# Shaping a minibinder against a Rieske domain

The starting design is a 73-residue minibinder that rests its first helix and neighbouring strands against a Rieske domain-containing protein from Microbacteriaceae. All structures and binding effects here are computed, not measured.

Target: MPASTSEPSLVCAETELRTGHPIRKVIDGQAILIVRDDTGVIRAVDDTCTHAEISLADGFIEGRTVECWAHGARFDLATGQALTLPADRPLTTRRIEVHDGMIYVA

Starting design: DDNPENVTVEALEATPDVFIFRVGYKGASERAAIRVMRDIMRELYANKGVSPTADVERTFDDDGNAILTVRRQ

Co-folded model of the target and the binder:
């Protein structure tokens, strides 16, 4: 059994996360994109575009979607679903916890 | 400031095997520079025969300009 990697990882204070401005956090060697969408919900998905090794945190957030700047792939932030070619695989989503004004990824 | 007017682009290499651009954004936001890089990539895919499987890297030079490297496969 792998070591306990399920412990929540601190991301940042809620006040540091502006709507539509993603941040990137590496957790257990996996890059995670964290962003508040236009409905106010904090979303967490894999930061690496499934079609290429490009950080999605450097991409463009439009409401509930993220677009990769390098290849134009777009993904749904709530489900991870690939919405446009060239992406054809979903992003893994991660659970968000908020405690005492601090954001954690579980 | 997302206005691309303050972003500069210099083609450093343009060969069948590789494209390299220097993207300077002194006086502009990093987001504006990324938007310009997205536009560069769209042009490469549409007009220069670059595959969506191309290797794309972003690095930075000593002056803080983005260096966009696109290698054909």
């Amino acid at each position: 059994m792998p070591a306990s990697t399920s412990e929540p990882s601190l991301v940042c204070a809620e006040t540091e996360l502006r709507t539509g401005h993603p941040i990137r956090k590496v957790i257990d060697g996996q890059a995670i994109l964290i962003v508040r969408d236009d409905t106010g919900v904090i979303r967490a998905v894999d930061d690496t575009c499934t079609h290429a090794e490009i950080s999605l945190a450097d991409g463009f957030i439009e409401g509930r979607t993220v677009e990769c700047w390098a290849h134009g792939a777009r993904f749904d932030l709530a489900t991870g679903q690939a919405l446009t070619l060239p992406a054809d695989r979903p992003l893994t989503t991660r659970r968000i916890e908020v405690h005492d004004g601090m954001i954690y990824v579980a | 400031d997302d206005n691309p007017e303050n972003v500069t682009v210099e083609a450093l290499e343009a060969t069948p095997d590789v494209f390299i651009f220097r993207v300077g954004y002194k006086g502009a936001s990093e987001r504006a520079a990324i938007r310009v890089m997205r536009d560069i990539m769209r042009e490469l895919y549409a007009n220069k025969g670059v595959s969506p499987t191309a290797d794309v890297e972003r690095t930075f030079d000593d002056d803080g300009n983005a260096i966009l490297t696109v290698r054909r496969q």

The binder's I34, M37, R38, M41, V56, R58 and L68 gather around W69, on a target loop. Binder R38 and R42 form salt bridges with target E67, and binder R58 pairs with target D58. Toward opposite ends of the helix, R31 and Y45 hydrogen-bond to the target's backbone.

Each variant is made from the best design so far, called the current lead.

## 1. R38E+R58K

Problem: If the starting design acquires R38E+R58K, which way does predicted binding move?

Solution: Downward, most likely, so the starting design stays. No reliable pose emerges. Binder R38 originally lies against target F60 and W69 and pairs with E67, which a glutamate could repel, though this variant cannot separate the two mutations.

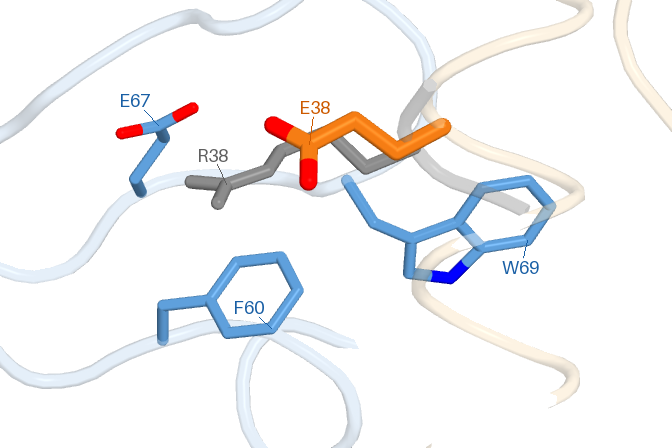
R38E beside target F60, E67 and W69, with the old side chain gray, the new one orange and target residues blue. These views use one predicted model apiece and draw its polar contacts as dashes; the text follows the consensus of the predictions, so the two can differ.

## 2. R31Y

Problem: Say whether R31Y raises predicted binding.

Solution: It doesn't; it lowers it, and the binder cannot be placed with confidence. Arginine hydrogen-bonds to the backbone of target D58 and G59, and a stiff aromatic ring may be unable to reproduce that geometry.

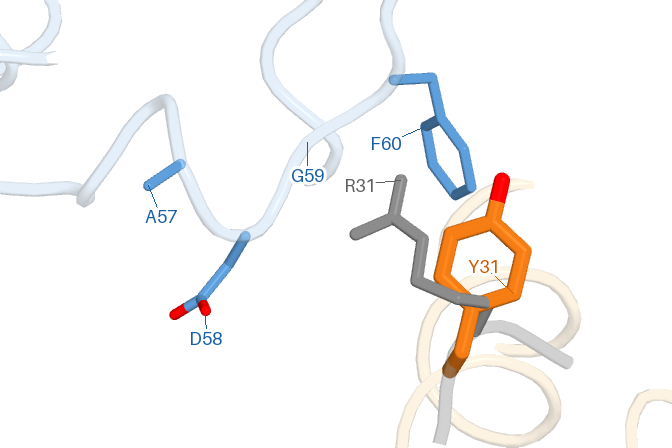
R31Y with target A57, D58, G59 and F60.

## 3. M37F+P52S+R58W

Problem: Predicted gain, loss or no change from M37F+P52S+R58W?

Solution: Essentially no change, so the current lead stands. Binder F37 still meets target W69, while S52 only grazes target P86 and nearby residues. W58 keeps target W69 but trades the D58 salt bridge for contact with I54.

The pose shifts: binder R31 loses its hydrogen bonds, Y45 gains one to the backbone of target G72, and binder R42 replaces R35 against target F60. These changes may roughly cancel.

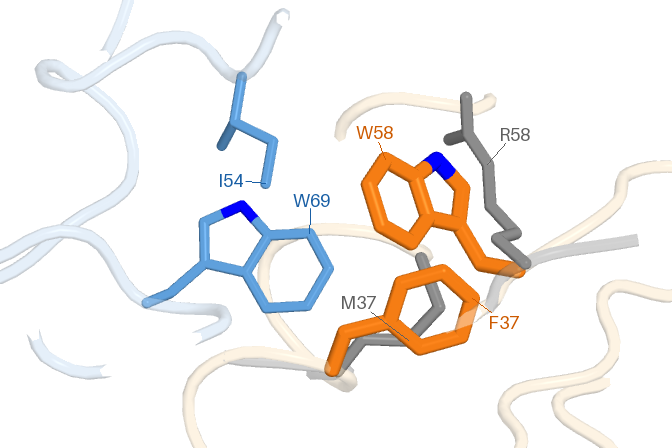
R58W and M37F with target I54 and W69, the old binder overlaid on the new pose.

## 4. R31K

Problem: Is the R31K version expected to be a better binder than the current lead?

Solution: No, they're on par, and R31 stays. Lysine keeps the hydrogen bonds to the backbone of target D58 and G59 and also touches F60. A long, positive hydrogen-bond donor seems sufficient.

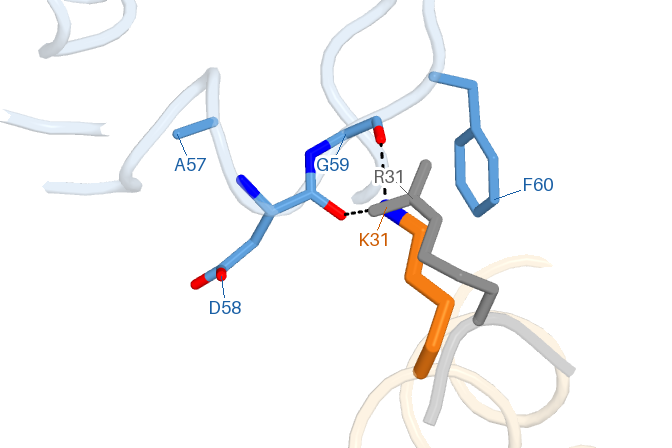
R31K with target A57, D58, G59 and F60.

## 5. R38L

Problem: Suppose the current lead takes on R38L. Where does modelled binding go?

Solution: Probably down, with no dependable pose. Leucine offers a hydrophobic surface for target F60 and W69 but cannot replace the salt bridge to E67, suggesting that arginine's charge or reach matters.

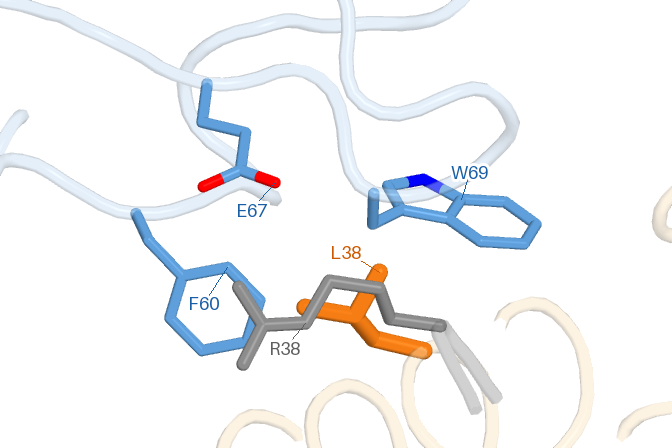
R38L with target F60, E67 and W69.

## 6. I34L+Y45H

Problem: Say whether I34L+Y45H raises computed binding.

Solution: It does, and this becomes the current lead. Binder L34 touches target D58 but gives up F60 and W69. H45 keeps the hydrogen bond to target A70's backbone without tyrosine's packing on A70 and H71, while binder T53 newly meets target H51. These contacts do not readily explain the gain, and neither mutation can be credited alone.

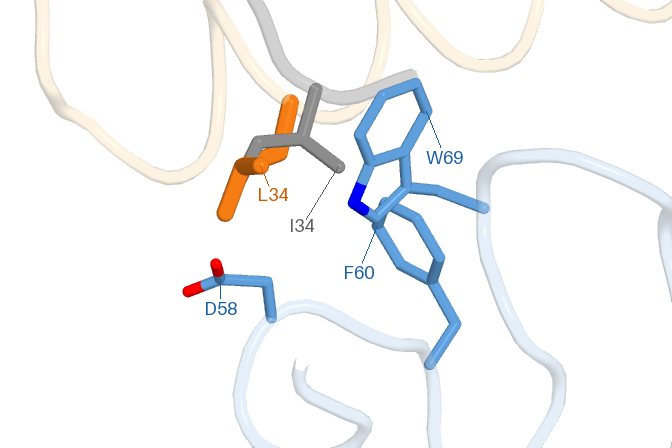
I34L with target D58, F60 and W69.

## 7. V56F

Problem: Gain, loss or no change in predicted binding from V56F?

Solution: Loss. Phenylalanine retains valine's contacts with target W69, A70 and H71 and adds I54, while binder L34 regains target W69. More contact need not mean a better fit: the ring may crowd a space suited to valine.

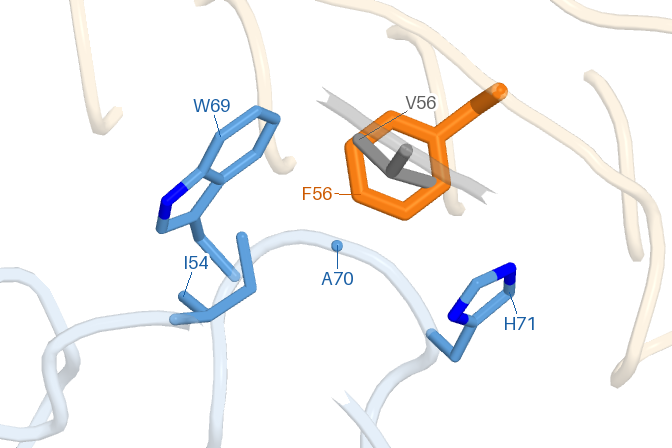
V56F with target I54, W69, A70 and H71.

## 8. R38N

Problem: Please check the R38N version: is it predicted to outperform the current lead?

Solution: No, it's a far poorer binder in the prediction, with no trustworthy placement. Short, neutral asparagine probably supplies neither arginine's salt bridge to target E67 nor its packing across F60 and W69.

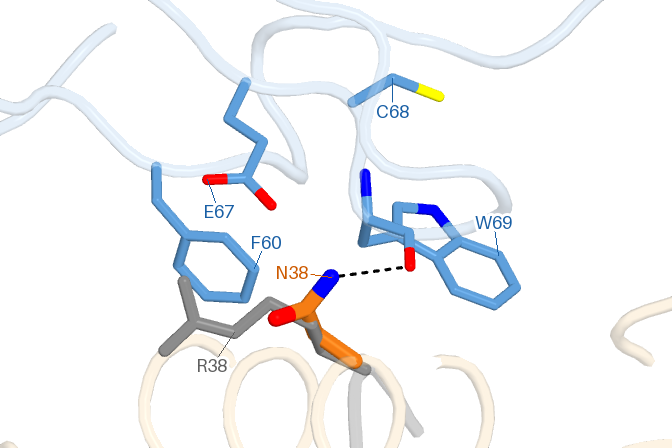
R38N with target F60, E67, C68 and W69.

## 9. P52N

Problem: If the current lead acquires P52N, which way does predicted binding move?

Solution: Probably nowhere, so P52 stays. Proline only brushes target H51, H71 and P86. Asparagine hydrogen-bonds through its backbone to target H51 and H71 and rests against H71 and P86, yet these closer contacts bring no evident benefit.

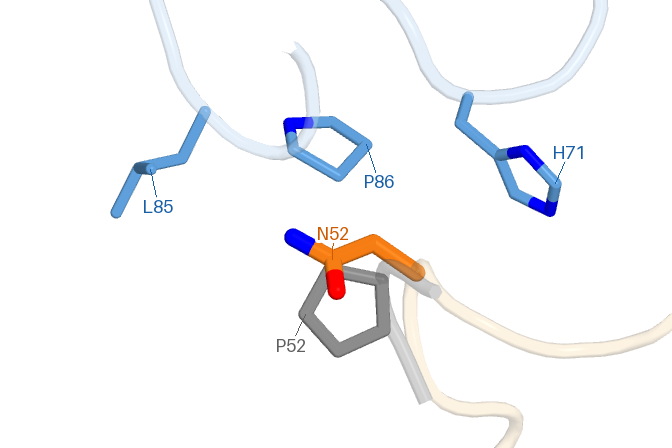
P52N with target H71, L85 and P86.

## 10. A54W

Problem: Say whether A54W raises modelled binding.

Solution: It does, and W54 joins the current lead. Its backbone bonds to target H71, just as alanine's does. Nearby, binder H45 switches its hydrogen bond from target A70 to H71. Binder P52 gains a backbone bond to target H51 and packing against H71, while binder T53 leaves target H51. The benefit may therefore be indirect, through a resettled loop.

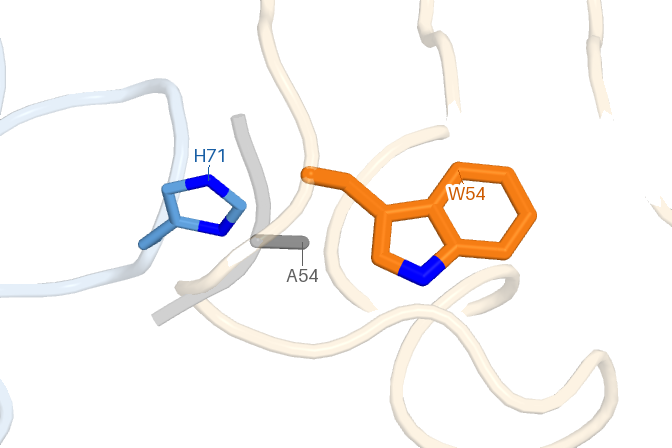
A54W with target H71.

## 11. R58K

Problem: Predicted gain, loss or no change from R58K?

Solution: No real change, so it is not adopted here. Lysine preserves the salt bridge to target D58 and the contact with W69, although binder P52 slips off target H71. This tolerance points to R38E as the likelier trouble in variant 1.

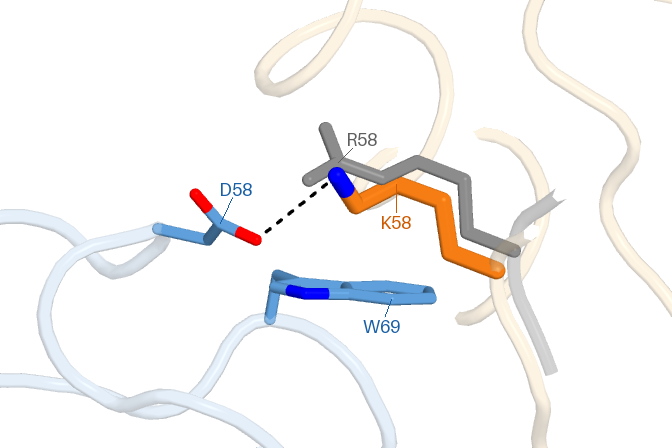
R58K with target D58 and W69.

## 12. P4I+G24D+R58K

Problem: Is the P4I+G24D+R58K version expected to bind better than the current lead?

Solution: Yes, it's the better predicted binder, and all three mutations carry forward. K58 keeps arginine's contacts with target D58 and W69. Binder positions 4 and 24 have no persistent target contact before or after. Since R58K alone is neutral, one or both probably contribute, but the contacts do not show how.

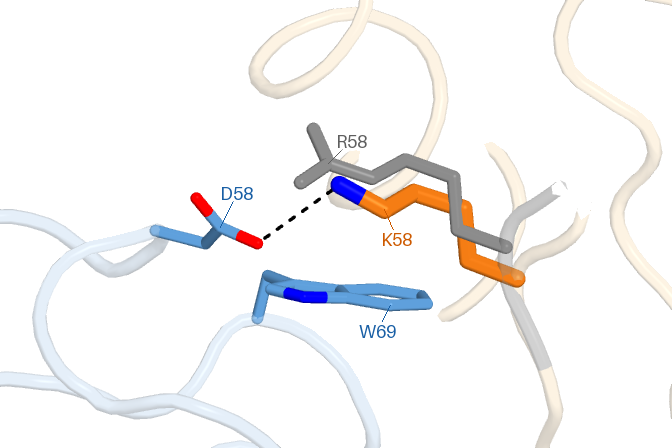
R58K beside target D58 and W69.

## 13. L34F

Problem: Suppose the current lead takes on L34F. Where does computed binding go?

Solution: Downward, most likely. Phenylalanine keeps target D58 and adds W69, but binder R31 loses its bonds to the backbone of target A57 and G59, and binder K58 loses its salt bridge. The larger ring may disturb these polar neighbours.

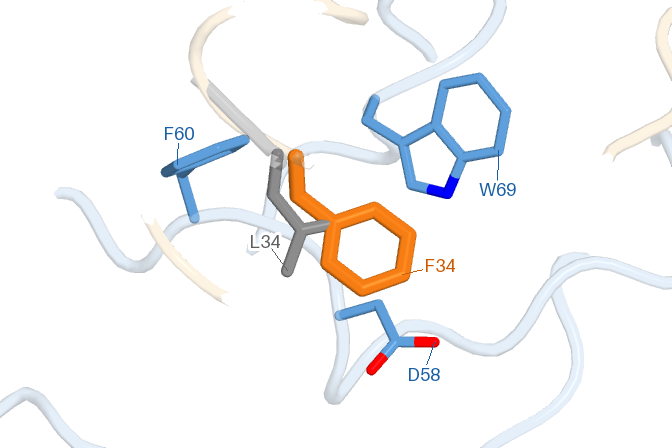
L34F with target D58, F60 and W69.

## 14. S51D

Problem: Say whether S51D raises predicted binding.

Solution: It doesn't; the prediction is flat, and S51 stays. Both serine and aspartate merely skim target H71, so the added charge probably has little to act on.

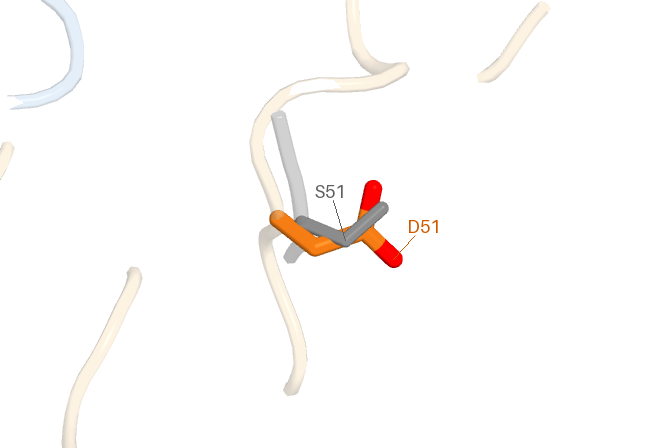
S51D, with no target residue near enough to draw.

## 15. S29T+K48R+S51D

Problem: Gain, loss or no change in modelled binding from S29T+K48R+S51D?

Solution: No appreciable change, and none is kept. Binder loop positions 29 and 48 form no lasting target contact in either version, and position 51 remains at the fringe of target H71.

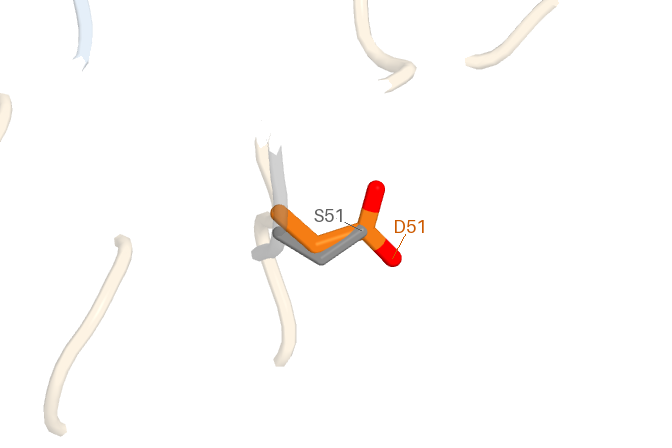
S51D, with no target residue within drawing range.

## 16. L34F+V56S

Problem: Please check the L34F+V56S version: is it predicted to beat the current lead?

Solution: No, it's predicted to bind much more poorly, and in a different pose. Binder position 34 moves from target D58 to G59, F60 and W69. S56 hydrogen-bonds to target D58, abandoning valine's packing on W69, A70 and H71. Losing that packing plausibly compounds the cost of L34F alone.

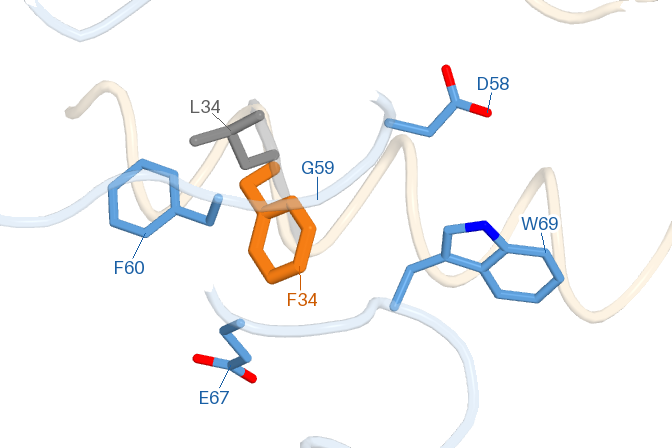
L34F with target D58, G59, F60, E67 and W69, the old binder overlaid on the new pose.

## 17. L34E+R35S+M41F

Problem: If the current lead acquires L34E+R35S+M41F, which way does predicted binding move?

Solution: Sharply downward, with no convincing pose. Glutamate may repel target D58, which leucine touches. Serine may forfeit arginine's contact with target F60, and phenylalanine may crowd methionine's place against target W69 and A70. Their separate effects are unknown.

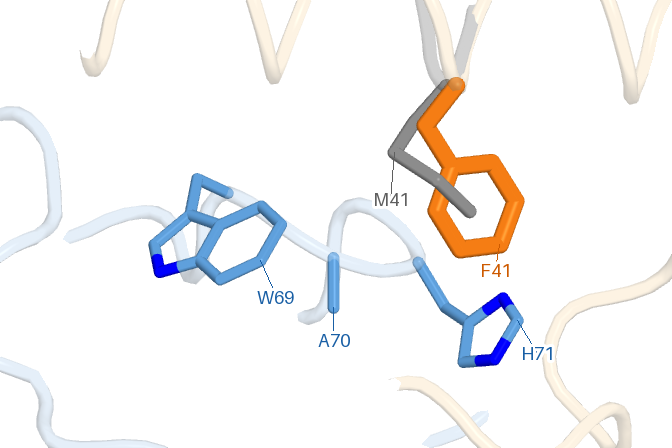
M41F with target W69, A70 and H71, the variant overlaid on the earlier design's pose.

## The resulting design

The best design is variant 12, carrying P4I+G24D+I34L+Y45H+A54W+R58K. It has a confidently modelled interface and is predicted to bind far better than the start.

Final design: DDNIENVTVEALEATPDVFIFRVDYKGASERAALRVMRDIMRELHANKGVSPTWDVEKTFDDDGNAILTVRRQ

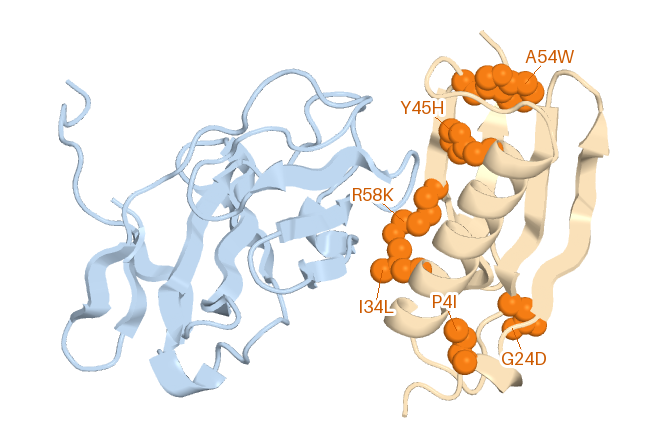
The final complex, with the target pale blue, the binder pale orange and side chains that differ from the start as orange spheres.

## What this target wants

The predictions favor a snug enclosure for target W69, built from binder M37, M41, V56, L68 and the long side chains at 38 and 58. They prefer moderate aliphatic residues at 34 and 56, where leucine and valine each outperform phenylalanine.

Around this core, they favor positive side chains with reach. Binder R38, which joins R42 in pairing with target E67, is best kept, since every variant replacing it fares worse. Arginine or lysine serves at binder position 31, bonding to the target's backbone, and at 58, pairing with target D58. Near target H51 and H71, the favored arrangement uses binder H45 and the backbones of P52 and W54.

The predictions argue against shorter or acidic residues at binder position 38, tyrosine at 31, and aromatic bulk at 34 or 56, even where it adds contacts.